Interviewer: The target is a response regulator receiver protein from Xanthobacter.

Target sequence: MIVSNEAPGFVVHVVDDDPAVCNSLKFALEVDGFNVRTYAGSADVLAAELSHGGCMIVDYNLPGLNGLDLLRELDRRDVHLPAFLITSNPALHVRSRATAQGVAIIEKPLLGNQLSEAVRDSFARSGRC

Starting binder: SSFLLAALRRFKERLRRIMRGVSPSEARKALRLIEKAERFERFVENVMSLDDVRREDEEEFMRLLGEIAREADEFIERNRDAVERALQ

The two are predicted to dock like this:
């Protein structure tokens, strides 16, 4: 994109089968200086070699594994990135599962600053280890 | 206030700098992209004045921003030298 990379070694992984969501979030996060990779579904994520630095933004409704099942599978493979679940109007069962898995929910629509604050907090914590 | 609106504002500022270093036809494409971004900003501002954002409105703004993002990527790829000069 048109900004300098201000967060080397930190990658934001965006997982959503809607290209509009992926393009929009990649655009906005890159303007904020982050490296962003996008994935259309769980299979693409599981096939990728994920960096150890970064965070994940995962839609709940994905082809293949849903977002929480995907994050559980990554955990089983010893991939432990901070993760945020994006979803609309989550059912109580989805909220309960996310809490049990230690995954924060950011509800659509993504009009506020919640997502950017979550990513920035994640980046700040990665530098203070 | 909005993360998406702030990103668009910064994008427009950078695009105005970049377009000074491109061909006239590319500058016209950049102007059309700025105009599209401004229409999107007005759309989002109108939606945010409502107490409850509708699902159809969310889908529409993500679609529009996704189009802007795709067009921005294409413009940047075609004009990489001018982009690098403008960001020095």
């Amino acid at each position: 994109m048109i900004v300098s990379n201000e967060a080397p070694g930190f990658v934001v992984h965006v997982v959503d089968d809607d290209p509009a969501v992926c393009n929009s979030l990649k655009f906005a996060l890159e303007v904020d200086g982050f490296n962003v990779r996008t994935y259309a579904g769980s299979a693409d994520v599981l096939a990728a070699e994920l960096s150890h630095g970064g965070c994940m933004i995962v839609d709940y409704n994905l082809p293949g594994l849903n977002g929480l099942d995907l994050l559980r599978e990554l955990d089983r493979r010893d991939v432990h990135l901070p993760a945020f679940l994006i979803t609309s109007n989550p059912a109580l069962h989805v909220r309960s599962r996310a809490t049990a898995q230690g995954v924060a929910i950011i509800e659509k629509p993504l009009l506020g600053n919640q997502l950017s604050e979550a990513v920035r907090d994640s980046f700040a914590r990665s530098g203070r280890c | 206030s909005s993360f998406l609106l702030a990103a668009l504002r910064r994008f427009k500022e950078r695009l105005r700098r970049i377009m000074r270093g491109v061909s006239p036809s590319e500058a016209r494409k950049a102007l059309r992209l700025i105009e599209k971004a401004e229409r999107f900003e007005r759309f989002v501002e109108n939606v945010m004045s409502l107490d409850d954002v509708r699902r159809e409105d969310e889908e529409e703004f993500m679609r529009l921003l996704g189009e802007i993002a795709r067009e921005a990527d294409e413009f940047i790829e075609r004009n990489r030298d001018a982009v690098e000069r403008a960001l020095q």

Designer: Every structure and outcome here is a prediction, with no experiment behind it.

Interviewer: The first candidate is L4F, in the binder's first helix, where leucine only grazes the target's A28 and L110. Is it predicted to gain or lose affinity?

Designer: It gains predicted affinity. F4 rests against the target's L25, A28 and L110, so the larger ring probably fills hydrophobic space that leucine leaves open. The swap stays.

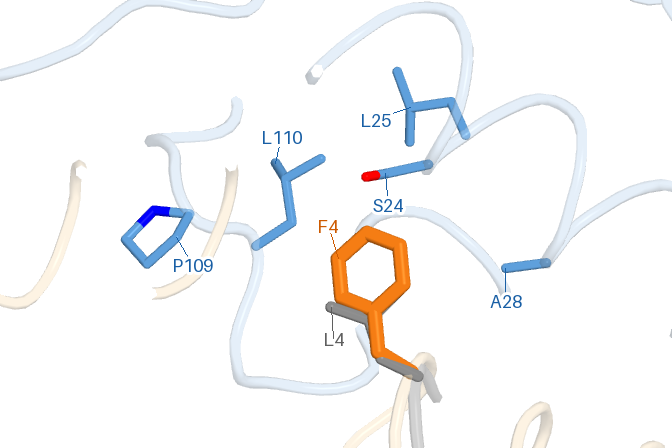
L4F beside target L25, A28 and L110, with the old side chain gray, the new one orange and target residues blue. The close-ups each come from a single predicted structure, whose polar contacts are dashed; the discussion ignores those that don't recur across predictions.

Interviewer: In the third helix, binder M62 touches target V21. Does M62Y give the target a stronger predicted partner than the best design so far?

Designer: Yes, a stronger one in the model. Y62 spans the target's A20, V21, S24 and P109, and hydrogen-bonds to the P109 backbone. Tyrosine seems to suit this spot by offering a broad ring with a polar tip. It carries forward alongside L4F.

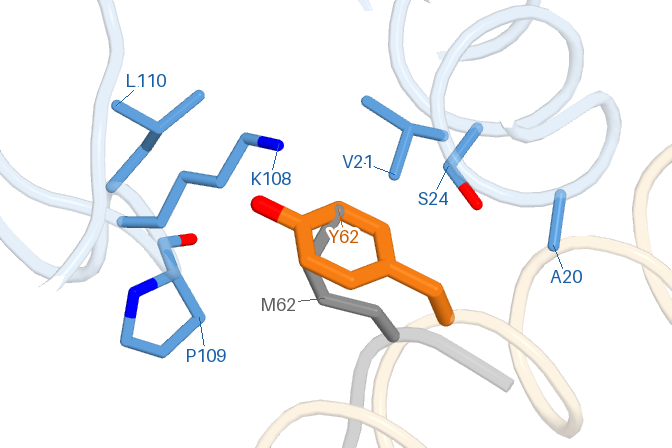
M62Y with target A20, V21, S24 and P109.

Interviewer: Farther along that helix, I76 has no steady contact with the target in this design. Would I76V be a predicted gain or loss?

Designer: Neither one. Valine touches the target's M1, but the computed result is about level, suggesting that this contact adds little. I76 remains.

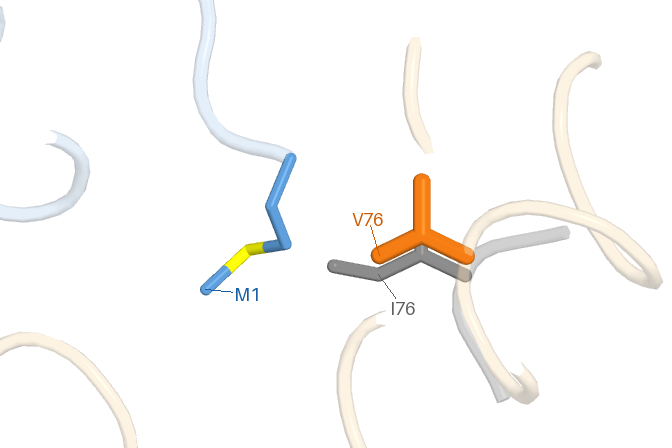
I76V near target M1.

Interviewer: A7, in the binder's first helix, sits against target A28 and V31. Does A7E bring stronger modelled binding?

Designer: No, modelled binding weakens sharply. E7 touches the target's V31 and hydrogen-bonds to the backbone of D32, but loses A28 and puts its negative charge near that aspartate. Repulsion and added bulk probably outweigh the new bond, so alanine stays.

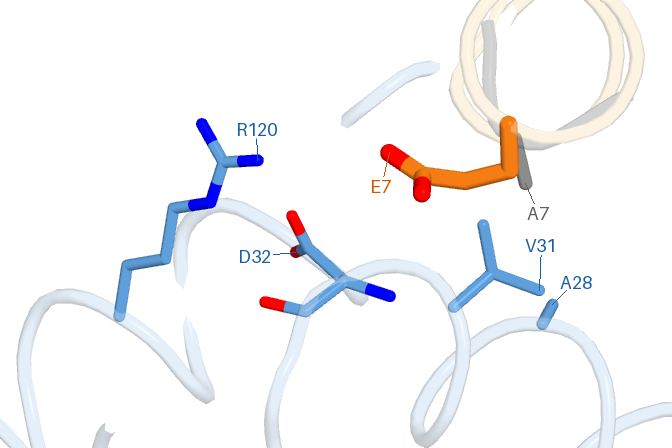
A7E with target A28, V31 and D32.

Interviewer: Binder F3 lies against target A28, L29 and S116, with a backbone hydrogen bond to G112. Does F3M reduce predicted binding?

Designer: No, predicted binding increases. M3 keeps the target's L29, S116 and G112, and trades A28 for L115. A flexible chain may fit between those leucines better than a rigid ring. The binder's F4 also reaches target S24, while Y62 loses its backbone bond there. The best design so far now carries L4F+M62Y+F3M.

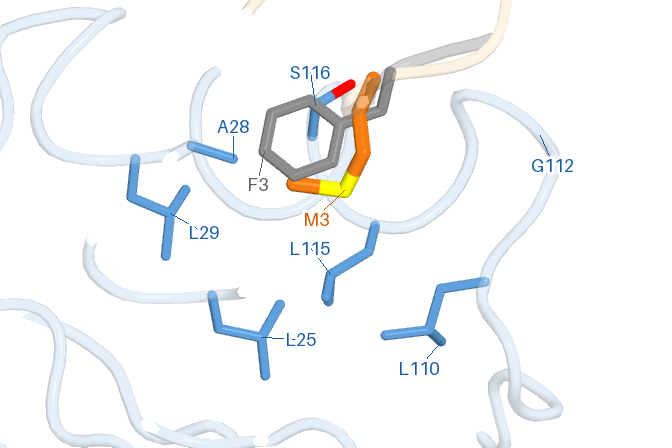
F3M among target L29, G112, L115 and S116.

Interviewer: L65, in the binder's third helix, touches target S24. Does L65M gain or lose computed affinity?

Designer: Neither, by the prediction. Methionine keeps the target's S24 and adds F27, yet the design fares about the same. Either hydrophobic chain apparently serves, and leucine stays.

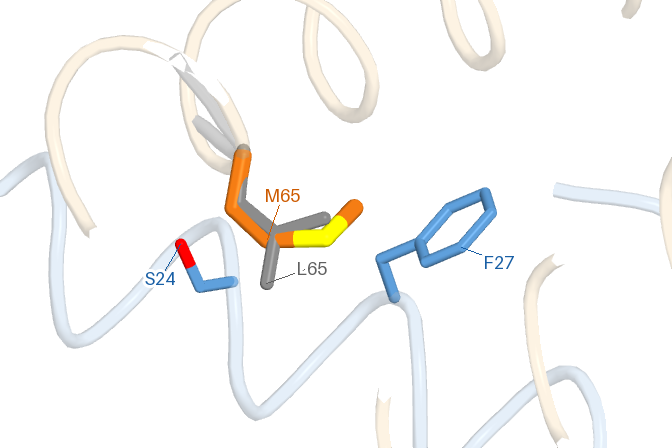
L65M beside target S24 and F27.

Interviewer: Earlier in that helix, E58 hydrogen-bonds to target S88 and leans on K108. Does E58V make a stronger predicted partner?

Designer: No, a roughly equivalent one is predicted. Valine gives up both contacts and touches the target's P109 instead. The glutamate's polar interaction therefore looks replaceable, but with nothing gained, E58 is retained.

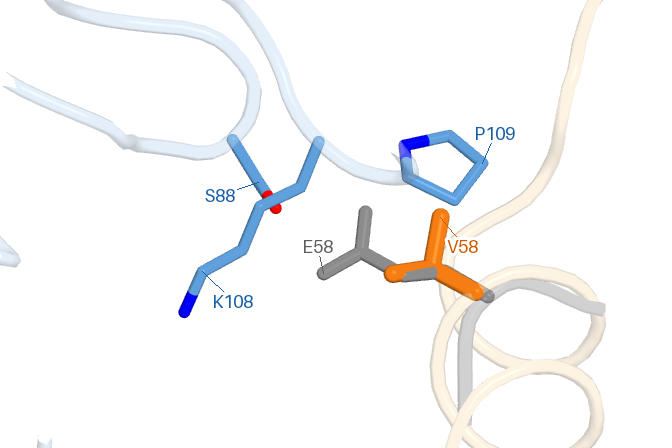
E58V with target S88, K108 and P109.

Interviewer: S2, just before the binder's first helix, touches target L111 and hydrogen-bonds to its backbone. Would S2W be a gain or a loss in the model?

Designer: A predicted loss. W2 contacts the target's L111 and G112, and the hydrogen bond shifts to the L110 backbone. Meanwhile, binder V53 and F61 lose target P109, and F61 also loses L111. The bulky ring may disturb their seating on this loop, so serine stays.

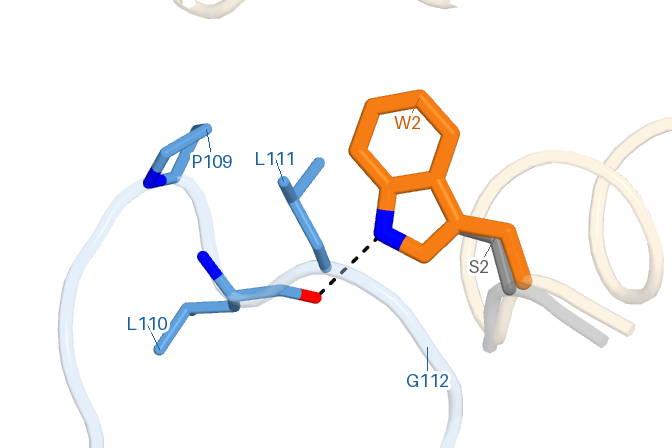
S2W along target P109, L110, L111 and G112.

Interviewer: L8, in the binder's first helix, rests on target F27. Does L8F bring stronger predicted binding?

Designer: No, predicted binding is much weaker. F8 still meets the target's F27, but binder F4 loses target L25, binder A69 loses target N23, and binder G66 loses its backbone bond to target S24. I infer that the ring fits poorly and unsettles both contacting helices. L8 stays.

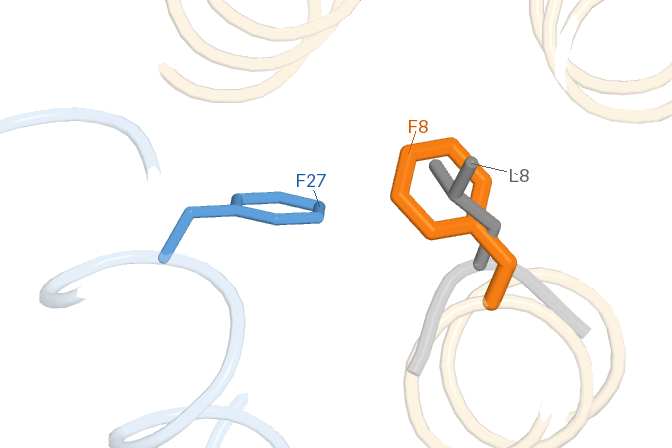
L8F beside target F27.

Interviewer: Back to binder L65 and its contact with target S24. Does L65E reduce modelled binding?

Designer: Yes, by a wide margin in the prediction, and the binder can't be placed reliably enough to describe new contacts. Since leucine and methionine both serve, the likely problem is burying a charge at a hydrophobic position. The swap is dropped.

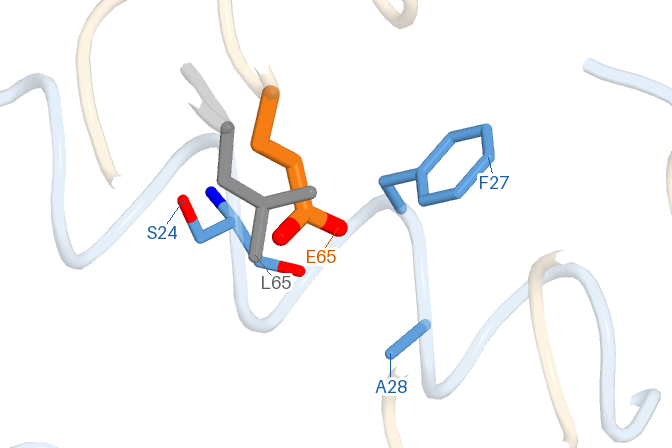
L65E with target S24, F27 and A28.

Interviewer: F11, in the binder's first helix, contacts target I2 and F27. Does F11M gain or lose predicted affinity?

Designer: It loses predicted affinity. Methionine keeps the target's F27 but misses I2, and binder I18 loses I2 as well. The ring's breadth seems useful for bridging the target's N-terminus and the helix bearing F27. F11 remains.

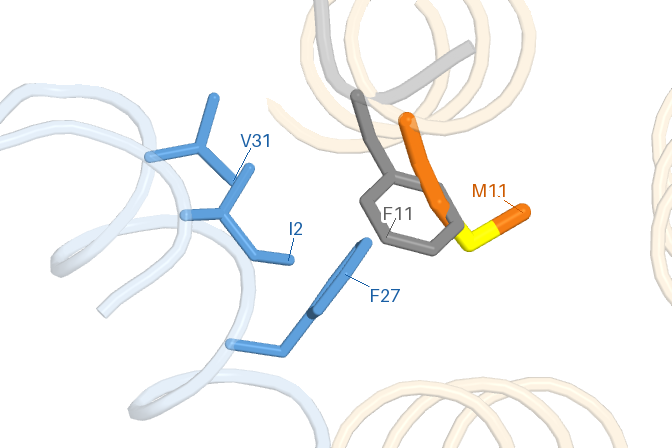
F11M with target I2, F27 and V31.

Interviewer: Binder I18, later in that helix, lies against target I2. Does I18R give a stronger partner in the model?

Designer: No, a weaker predicted one. Arginine still touches I2 and adds a hydrogen bond to its backbone, but binder L87 loses that target residue and binder A72 loses target F27. A long, charged chain probably disrupts the hydrophobic cluster around I2. Isoleucine stays.

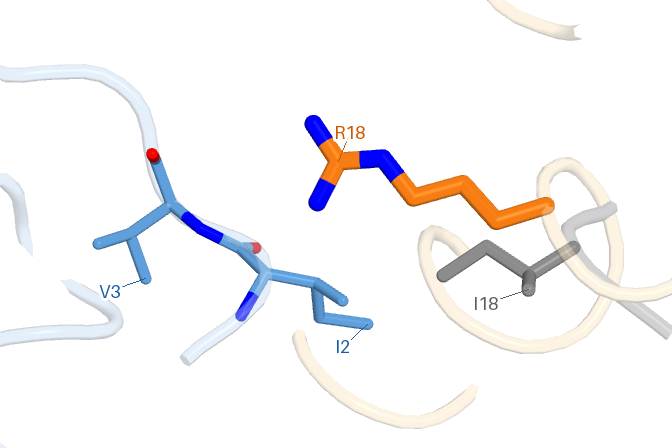
I18R near target I2 and V3.

Interviewer: A69, in the binder's third helix, touches target N23 and F27. Would A69R be a computed gain or loss?

Designer: A large computed loss. R69 keeps both contacts, reaches the target's M1 and hydrogen-bonds to N23. However, binder G66 loses its bond to target S24, binder A72 loses target F27, and binder F4 loses target L25. Alanine probably lets this helix lie close in a way arginine cannot, and it stays.

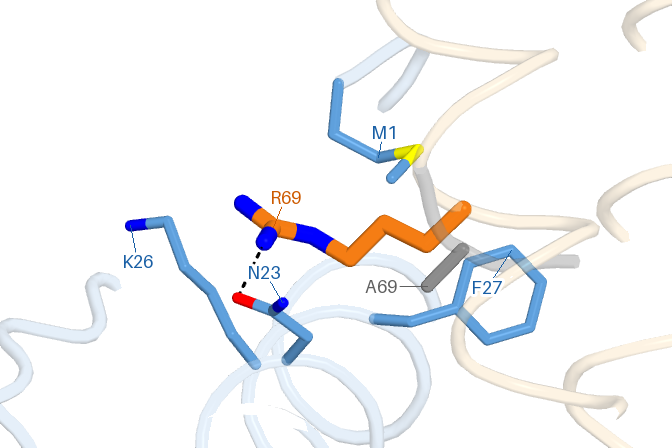
A69R with target M1, N23 and F27.

Interviewer: R14, in the binder's first helix, touches target I2 and V31 and hydrogen-bonds to both backbones. Does R14Y bring stronger modelled binding?

Designer: No, modelled binding about matches the best design so far. Tyrosine lies against the target's I2 and V3 without those hydrogen bonds. Ring packing may make up for them, but R14 is kept.

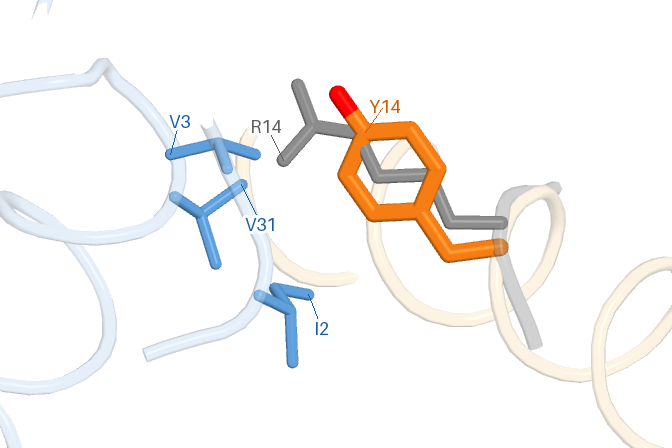
R14Y with target I2, V3 and V31.

Interviewer: Binder Y62 covers target A20, V21, S24 and P109, bonding to the P109 backbone. Does Y62I reduce predicted binding?

Designer: Yes, predicted binding falls steeply. Isoleucine touches only the target's A20 and V21. Like the original methionine, it makes no link to P109, which suggests that hydrophobicity alone cannot replace tyrosine's reach and hydroxyl. Y62 stays.

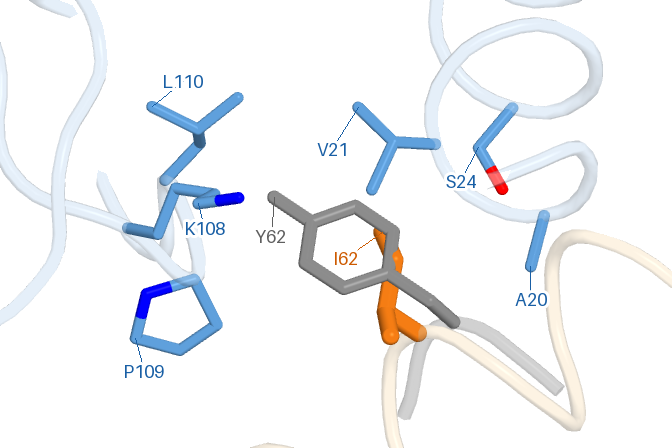
Y62I with target A20, V21, S24 and P109.

Interviewer: And with Y62D replacing that same bridging tyrosine, is predicted affinity gained or lost?

Designer: A great deal of predicted affinity is lost. Aspartate only brushes the target's A20, while binder F61 loses target P109 and binder G66 loses its bond to target S24. A short, charged chain probably can neither span this gap nor suit its largely nonpolar lining. Tyrosine remains.

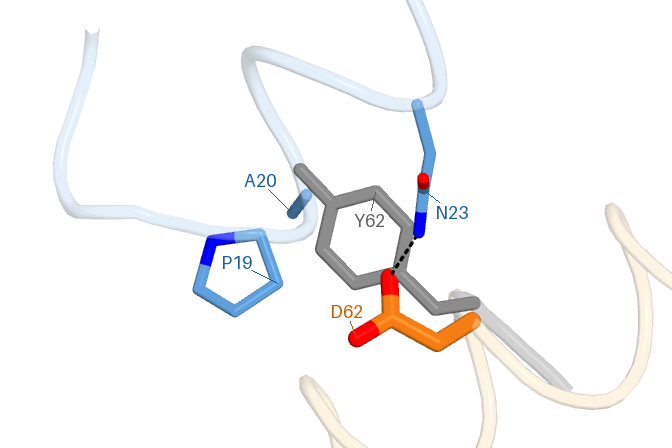
Y62D near target P19, A20 and N23, with the old binder laid onto the new pose.

Interviewer: Returning to binder L8, which rests on target F27, does L8N make a stronger predicted partner?

Designer: No, a much weaker one is predicted. The smaller, polar asparagine hardly reaches F27. Taken with L8F, this suggests that the position needs both leucine's hydrophobicity and roughly its shape, so L8 is kept.

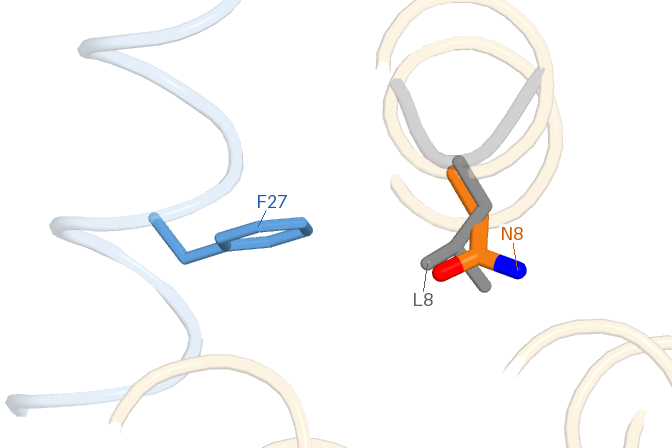
L8N beside target F27.

Interviewer: At the binder's tip, S1 only skims target G112 and N113. Would S1T be a predicted gain or loss?

Designer: Neither one in the model. Threonine just brushes the target's L111, G112 and N113, so its extra methyl seems to find little to hold. S1 stays.

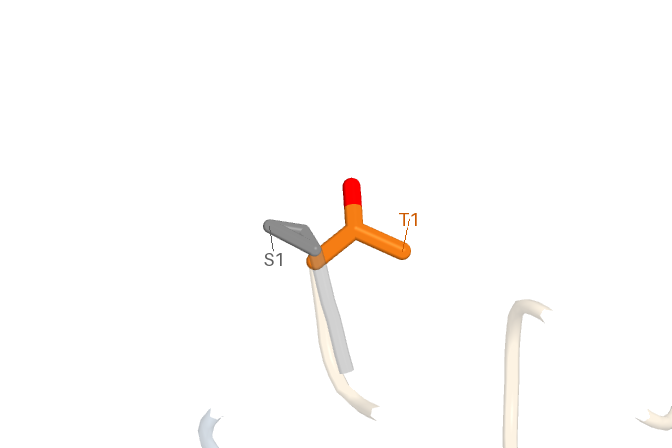
S1T, with no target residue close enough to be drawn.

Interviewer: Which design comes out best overall?

Designer: The one carrying F3M+L4F+M62Y. It is predicted to bind far better than the starting binder, with a confidently modelled interface.

Final sequence: SSMFLAALRRFKERLRRIMRGVSPSEARKALRLIEKAERFERFVENVMSLDDVRREDEEEFYRLLGEIAREADEFIERNRDAVERALQ

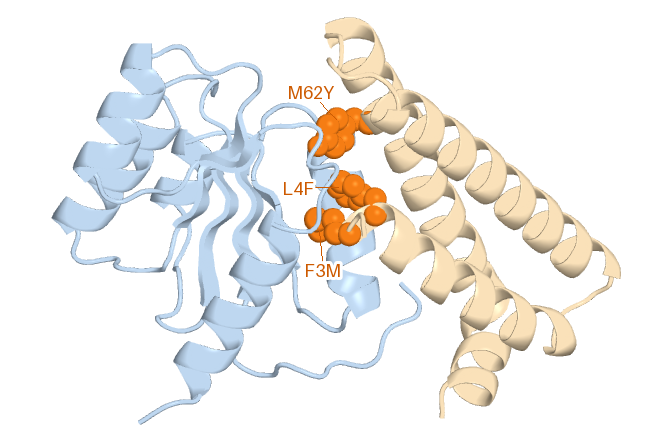
The final complex, with the target pale blue, the binder pale orange and the side chains that differ from the start as orange spheres.

Interviewer: What does this target want from a binder?

Designer: The predictions favor well-fitted, mostly hydrophobic side chains along the target helix from A20 to D32 and the loop around P109. That means flexible methionine at binder position 3 for the target's L29 and L115, phenylalanine at 4 for L25, A28 and L110, and tyrosine at 62 to connect A20 and V21 with the P109 backbone.

Around the target's F27 and I2, they favor leucine at binder position 8, an aromatic ring at 11, a hydrophobic chain at 18, and leucine or methionine at 65. Small residues look best at 2, 7 and 69, while 1, 14, 58 and 76 tolerate the swaps tried.

The predictions argue against an acid near the target's D32, charges in the hydrophobic patches, and bulk where the binder lies close. A new hydrogen bond does not appear to pay when it costs the surrounding fit.